# Antibody side chains at a hydrophobic, lysine-flanked site on a DUF2147 protein

This site on the DUF2147 domain-containing protein from Hyphomicrobiales poses a mixed chemical problem. A binder must cover nonpolar side chains, satisfy the polar backbone of a loop and accommodate charged lysines on the neighboring strands. The binder here is an antibody Fv. All structures and binding effects below are predicted by models, and none is an experimental observation.

Target sequence: MIRTLILGVTLAAGFAAPAFADEAIVGTWKRPNGTLISYAACGANKFCGTVMTGEYKGKSIGTMSGKDGNYKGEVNKLDEGKTYSGKASVKGNTLSLSGCVMGGLICKSESLARQ

Starting Fv: VH: QVQLVQSGAEVKKPGASVKVSCKASGYTFTFDILHWVRQAPGQGLEWIGYILDNPDDTYYNQKFKNRVTMTRDTSTSTAYMELSRLRSEDTAVYYCARWEVNFGSGDKIIAIWGQGTTLTVSS VL: DIQMTQSPSSLSASVGDRVTITCKASQSVTSDGYEGLNWYQQKPGKAPKLLIYAASSLESGVPSRFSGSGSGTDFTLTISPVQAEDFATYYCQQLGSYPFTFGAGTKLELK

Folding the sequences together gives this model.
Amino acid sequence: MIRTLILGVTLAAGFAAPAFADEAIVGTWKRPNGTLISYAACGANKFCGTVMTGEYKGKSIGTMSGKDGNYKGEVNKLDEGKTYSGKASVKGNTLSLSGCVMGGLICKSESLARQ
Amino acid sequence: QVQLVQSGAEVKKPGASVKVSCKASGYTFTFDILHWVRQAPGQGLEWIGYILDNPDDTYYNQKFKNRVTMTRDTSTSTAYMELSRLRSEDTAVYYCARWEVNFGSGDKIIAIWGQGTTLTVSS
Amino acid sequence: DIQMTQSPSSLSASVGDRVTITCKASQSVTSDGYEGLNWYQQKPGKAPKLLIYAASSLESGVPSRFSGSGSGTDFTLTISPVQAEDFATYYCQQLGSYPFTFGAGTKLELK
Repeated sequence: MIRTLILGVTLAAGFAAPAFADEAIVGTWKRPNGTLISYAACGANKFCGTVMTGEYKGKSIGTMSGKDGNYKGEVNKLDEGKTYSGKASVKGNTLSLSGCVMGGLICKSESLARQ
Repeated sequence: QVQLVQSGAEVKKPGASVKVSCKASGYTFTFDILHWVRQAPGQGLEWIGYILDNPDDTYYNQKFKNRVTMTRDTSTSTAYMELSRLRSEDTAVYYCARWEVNFGSGDKIIAIWGQGTTLTVSS
Repeated sequence: DIQMTQSPSSLSASVGDRVTITCKASQSVTSDGYEGLNWYQQKPGKAPKLLIYAASSLESGVPSRFSGSGSGTDFTLTISPVQAEDFATYYCQQLGSYPFTFGAGTKLELK
């Protein structure tokens, strides 16, 4: 009886692996060049990007954090071997992925389509 | 290693247009931001805008937005700035300046300037 | 537009002196943790040369006698010791908000 209530309170710890990594960035996205990338939850408020097709398959594209379709983090440009300060925004089926400098004032952006 | 070579001096009448070129020579591996800056005789520096590389996105100082167009020709490594509806106060030296930026920690800048192009606008 | 107030407009110095030049922005030039402030040197008939970026970072190949400091709205360029080749005009430029405005310049002259 009392043990069951304690177990129920301890089952509140059963949220140790919340499945609320359903931010709009999560999923598979197609770049203009036809390459696919995927963002998946990889920690608390952390979304890890992975290349899914082509020469760099399996390599990290960087990480993002944020909510409600607006994210900041890092983007790896694998053909250059460089990491950029990153922004991402999701509007419907479009991901805008940006590398930025000067505190976000100057950005290069690419639009990816949800798959 | 990278040099920027600009087109020669121009003399124009009010109401005309000018197109200044800025050719990159040497080796370029990084994302660049190409700024245009002018300097009227005996005056300070004034920022006109920039053009990015791939894609060729532009940002213009609002003062010039309706009169300036910046373009790139990747096949010739040449950038252009066109200024229309010229006035006498557009008389200046026009510089292109390339920022080679390493993103990430520090955002290190390497700045390379062209030699300048003198524009004289007179009746 | 952010106005950049540069002081003094001119000064005289001897070789070996310590010189300071200031820029004050009409509002903060910090953008998402980046201090958007550059310093340039310009000699007559020449293009400007970048000395300092991000308020305090020394451009490659610039002598360590040049240093930058400050944050937010108040910035300083220091030259110590002044050398003969340092007599020139110095400009600050903010990159915290569009348009990227310059100060009016400081002419450093041989005393």

The prefixes H: and L: mark the antibody's heavy and light chains, and target residues have no prefix. Numbering is sequential along each chain, not by an antibody scheme. Each candidate is built from and compared with the reference, the best design so far.

At the start, CDR-H1 and CDR-H2 lie against I106 and K108. CDR-H3 spans K82 to Y84, V101 and M102, while the light chain mainly covers the stretch from M102 to I106.

## CDR-H2 and the light-chain loops

The first candidate combines H:L52Y in CDR-H2 with L:Y98H in CDR-L3 and ranks worse. In the reference, H:L52 rests against I106 and K108, while L:Y98 lies on L105 and hydrogen-bonds to its backbone. The candidate cannot be placed reliably, so its contacts are unknown. Crowding by tyrosine or poorer coverage by histidine is plausible, but the effects cannot be separated.

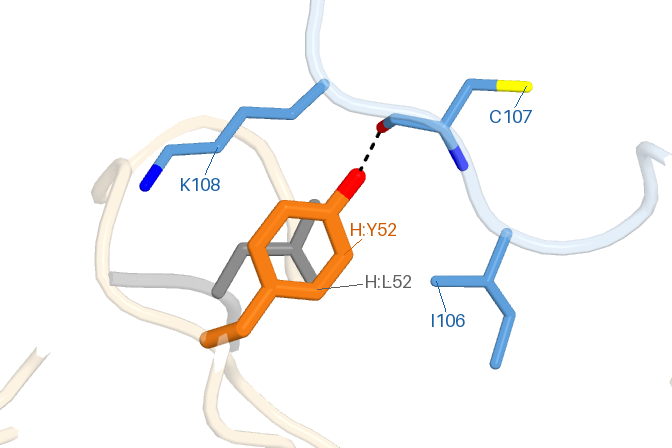
H:L52Y beside target I106, C107 and K108, with the old side chain in gray, the new one in orange and target residues in blue. The close-ups each come from a single predicted structure, whose polar contacts are dashed; the text counts only contacts that most of the models share.

H:P55D in CDR-H2 with L:S31Q in CDR-L1 ranks about level, and the reference stands. The aspartate loses proline's marginal contact with K108, and the glutamine trades serine's hydrogen bond to the G103 backbone for glancing contacts with M102, G103 and L105. Meanwhile, H:D53 switches from a backbone hydrogen bond with K108 to a salt bridge, so gains and losses may cancel.

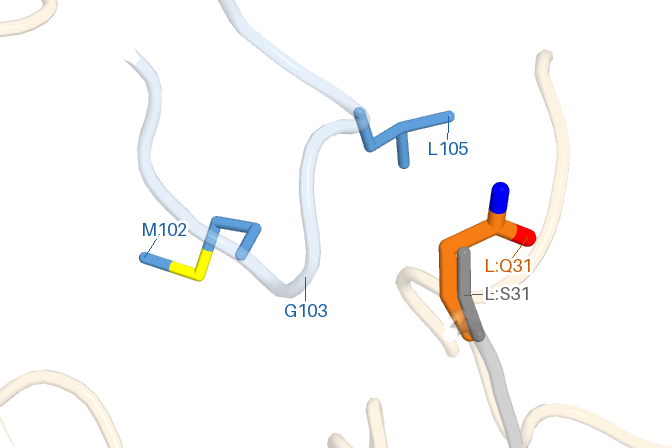
L:S31Q with target M102, G103 and L105.

L:L95T, in CDR-L3, is predicted to strengthen binding and becomes the reference. Leucine only grazes L105, and the smaller, polar threonine grazes both M102 and L105. Elsewhere, H:D53 gains a salt bridge to K108. The benefit may come from a shift in how the Fv sits, since the local contacts explain little.

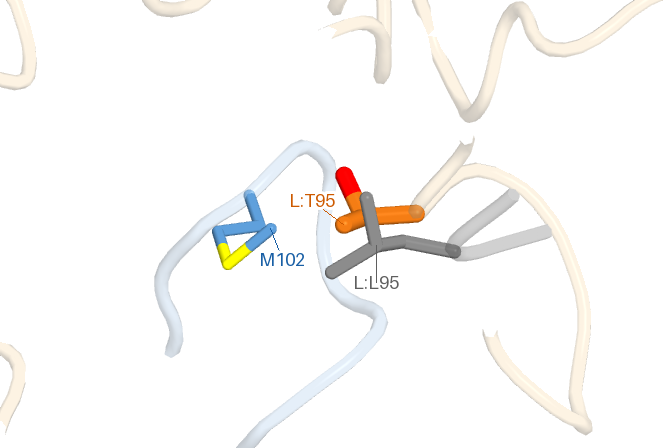
L:L95T near target M102.

## The strand surfaces around Y84 and I106

With H:F103L in CDR-H3, the ranking is essentially unchanged, and phenylalanine stays. Its ring lies against T83, Y84 and S85 in the current reference, whereas leucine only brushes T83 and Y84. This suggests that the extra aromatic contact brings little net benefit.

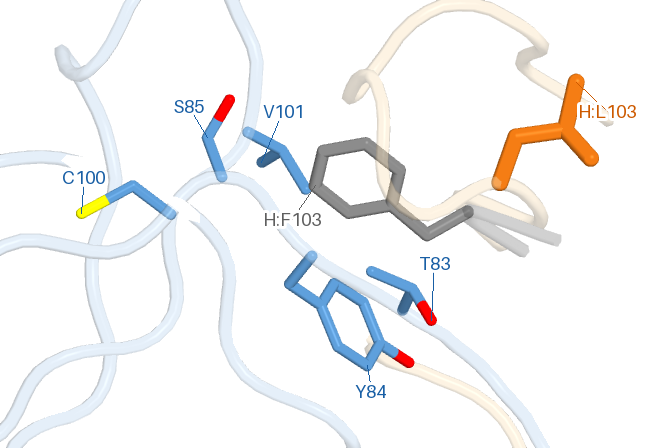
H:F103L with target T83, Y84, S85, C100 and V101.

Pairing H:I33F in CDR-H1 with H:Y50V in CDR-H2 gives a candidate that ranks far lower. Both original side chains press against I106, and no dependable pose emerges for their replacements. Enlarging one while shrinking the other may spoil the fit around that branched side chain, even though both new residues are hydrophobic.

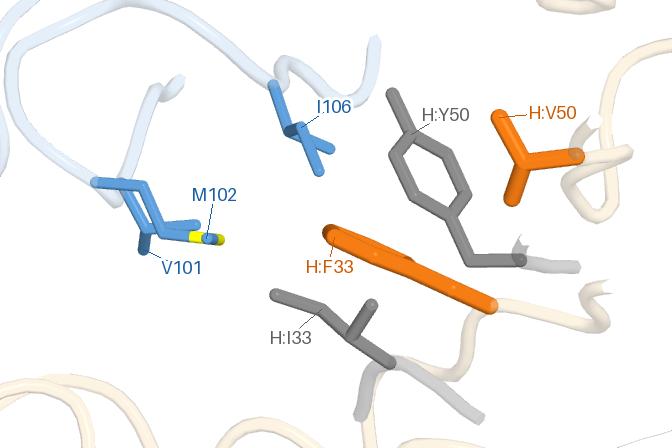
H:I33F and H:Y50V with target V101, M102 and I106.

The candidate carrying L:G96N in CDR-L3 is predicted to bind more weakly. Either residue makes only faint contact with L105, but the surroundings change. L:S31 and L:Y98 lose their hydrogen bonds to the backbone of G103 and L105, respectively, and L:D32 no longer rests on G103. Glycine's small size or conformational freedom may let the light chain settle against this stretch.

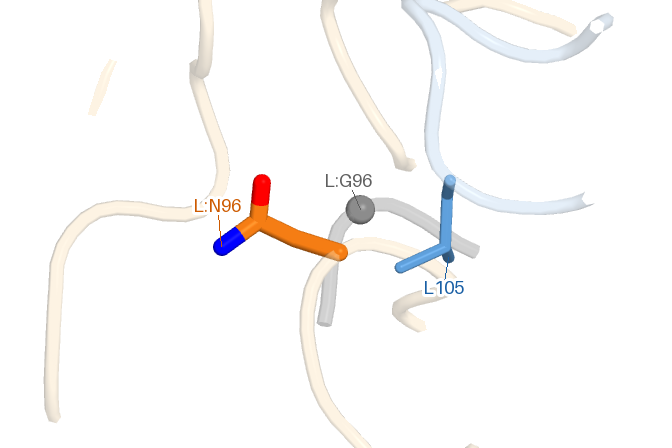
L:G96N beside target L105.

H:Y50I and H:D53Y, both in CDR-H2, together rank far worse. They remove the aromatic ring that covers I106 and the carboxylate that pairs with K108. Either loss could matter, but the modelled complex is too uncertain to show what the new side chains do.

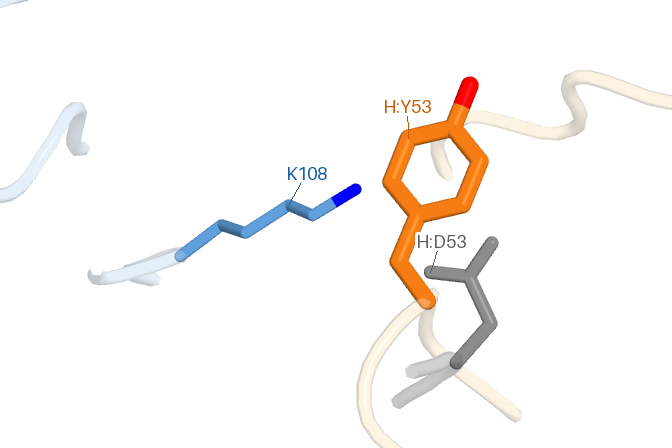
H:D53Y beside target K108.

Combining H:D32E in CDR-H1 with H:N102E in CDR-H3 leaves predicted binding about the same, and neither is kept. Both acids at H:32 only skim K108. H:E102 gives up asparagine's hydrogen bond to K82 and scarcely reaches that lysine, so placing opposite charges near each other yields no salt bridge here.

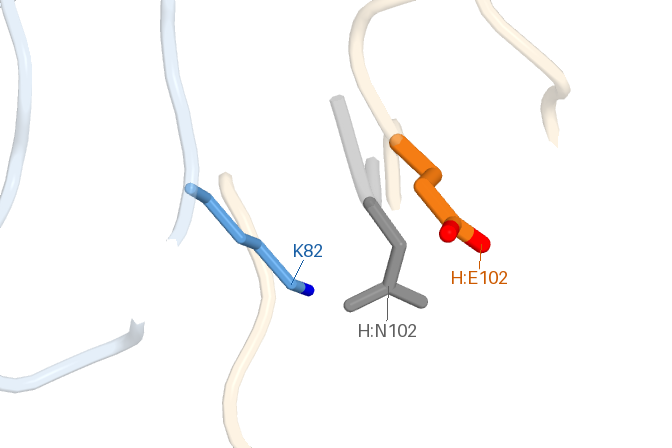
H:N102E beside target K82.

## CDR-H3 at Y84 and CDR-L1 at G103

H:F103A together with L:D32N ranks higher, and both changes pass into the reference. Alanine keeps contact with Y84 while giving up T83 and S85. In CDR-L1, asparagine loses aspartate's salt bridge to K72, stays against G103 and adds a hydrogen bond to its backbone. An amide can donate a hydrogen bond where a carboxylate cannot, which may suit this loop, although neither change can be credited alone.

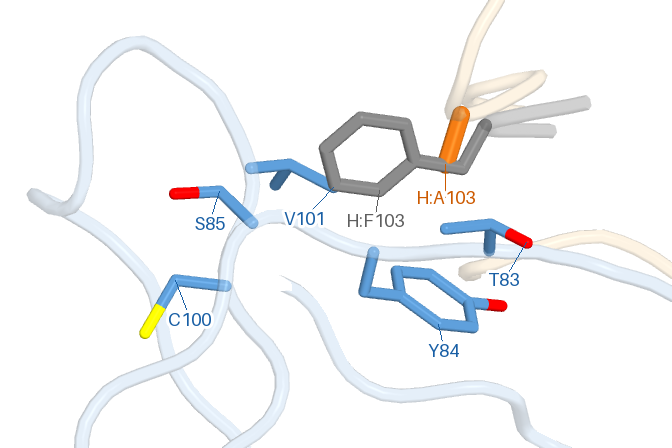
H:F103A with target T83, Y84, S85, C100 and V101.

The H:A103P candidate is predicted to bind more tightly and takes over as the reference. Where alanine meets only Y84, proline fits against K82, T83 and Y84. Its ring adds compact nonpolar surface and restricts the backbone, which may hold CDR-H3 in a shape that matches this strand.

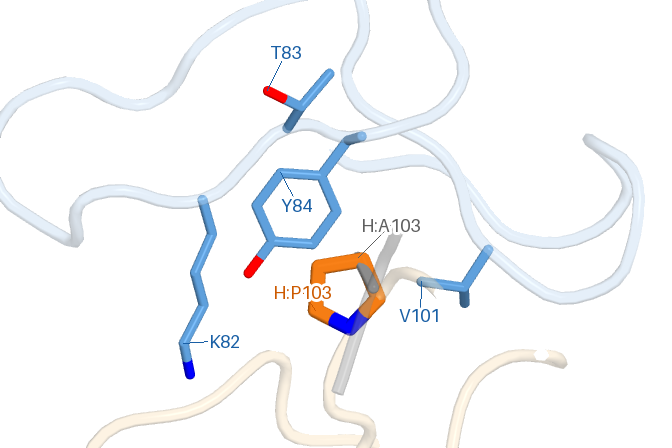
H:A103P with target K82, T83, Y84 and V101.

H:P103T ranks far lower, so proline stays. The contacts with K82, T83 and Y84 disappear, and threonine finds no lasting partner on the target. The result fits the idea that proline's constraint helps position the loop, something a polar side chain of similar size would not reproduce.

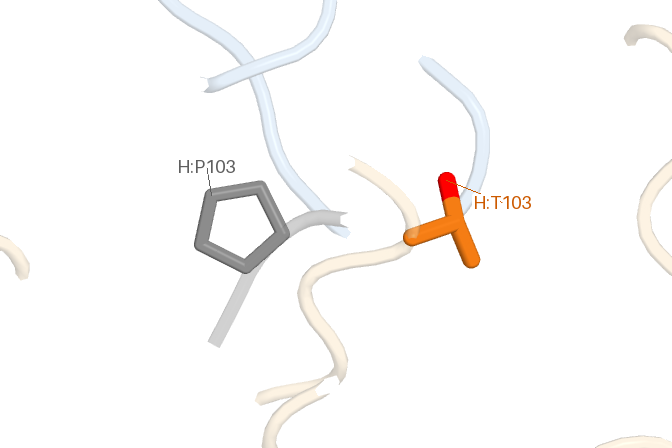
H:P103T, with the old binder laid onto the new pose and no target residue close enough to be drawn.

## The heavy-chain loops near K82 and K108

H:D32E with H:Y50N is predicted to weaken binding greatly. Glutamate now lies against K108, which aspartate hardly reaches, but H:N50 loses tyrosine's contact with I106 and merely brushes G104. L:Y98 also loses both its packing and its hydrogen bond at L105. Because H:D32E appears earlier in a neutral pair, the loss of tyrosine is the likelier cause, though it is not tested alone.

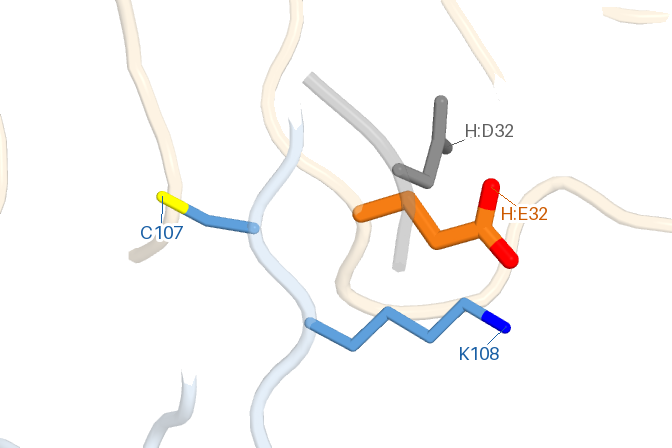
H:D32E near target C107 and K108, with the old binder laid onto the new pose.

A candidate with H:N54S in CDR-H2 and H:P103L in CDR-H3 ranks far worse. Serine drops a faint contact with K108. Leucine still meets T83 and Y84 but reaches S85 in place of K82, while H:N102 loses its hydrogen bond to K82 and H:D107 its packing against V101. These neighboring losses suggest that CDR-H3 rearranges without proline, although H:N54S may contribute.

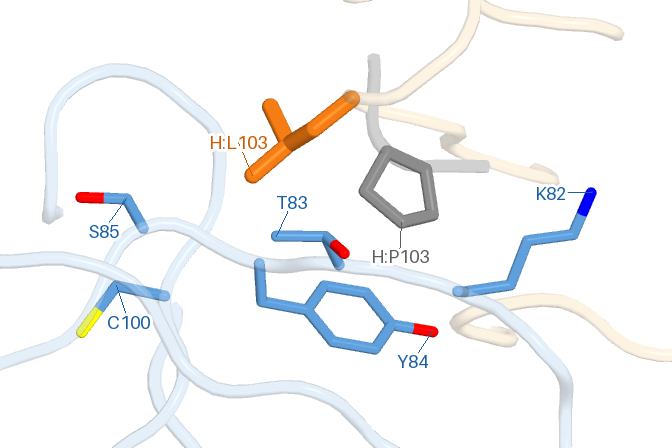
H:P103L with target K82, T83, Y84, S85 and C100.

H:F31Q and H:D32E, adjacent in CDR-H1, rank lower as a pair. In this reference, H:F31 nestles among Y84, V101, I106, C107 and K108. Glutamine instead lies against E80 and hydrogen-bonds to E80 and K108. H:E32 has no stable contact, and H:L52 comes away from I106. The new polar bonds apparently do not repay the lost nonpolar packing.

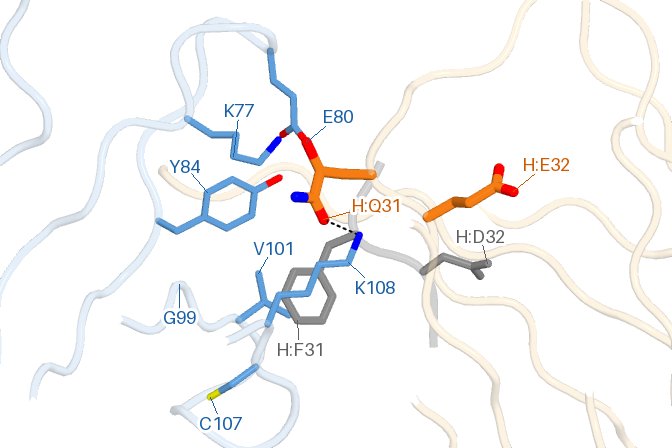
H:F31Q and H:D32E with target residues including E80, Y84, V101, C107 and K108.

## The interface as a whole

The best design overall is the reference established by H:A103P. Relative to the start it carries H:F103P, L:D32N and L:L95T, and it ranks far better. Its interface is predicted with moderate confidence.

Its sequence: VH: QVQLVQSGAEVKKPGASVKVSCKASGYTFTFDILHWVRQAPGQGLEWIGYILDNPDDTYYNQKFKNRVTMTRDTSTSTAYMELSRLRSEDTAVYYCARWEVNPGSGDKIIAIWGQGTTLTVSS VL: DIQMTQSPSSLSASVGDRVTITCKASQSVTSNGYEGLNWYQQKPGKAPKLLIYAASSLESGVPSRFSGSGSGTDFTLTISPVQAEDFATYYCQQTGSYPFTFGAGTKLELK

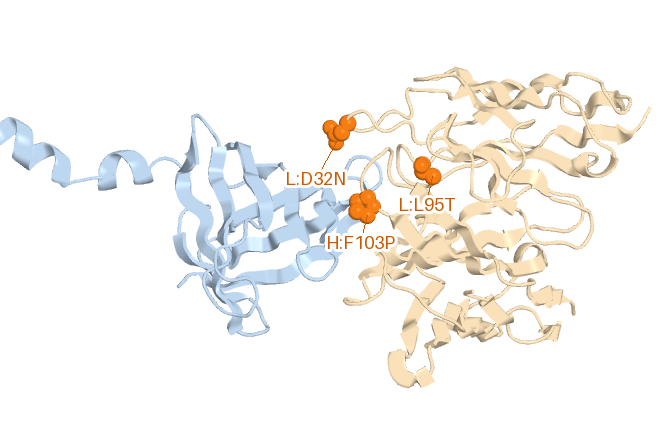
The whole final complex, with the target in pale blue, the binder in pale orange and side chains that differ from the start as orange spheres.

The predictions favor a closely fitted hydrophobic surface around I106, made of aromatic H:F31 and H:Y50 and aliphatic H:I33 and H:L52. The evidence for each comes from paired changes. L:Y98 and L:F100 extend this surface over L105, and H:W99 and L:Y34 cover M102, though of these only L:Y98 is varied.

Along the target backbone from M102 to L105, the favored design offers hydrogen bonds from H:D107, L:S31, L:N32 and L:Y98, with threonine at L:95 and glycine at L:96 nearby. At the flanking lysines, H:N102 hydrogen-bonds to K82 and H:D53 to K108. Against K82 to Y84, compact, rigid proline is the preferred residue at H:103.

The predictions argue against replacing that proline, adding asparagine at L:96, or making combinations that remove the aromatic ring at H:31 or H:50. Extra negative charge near the lysines shows no clear benefit in the pairs tried. Overall, they favor nonpolar fit and hydrogen bonding to the target's backbone.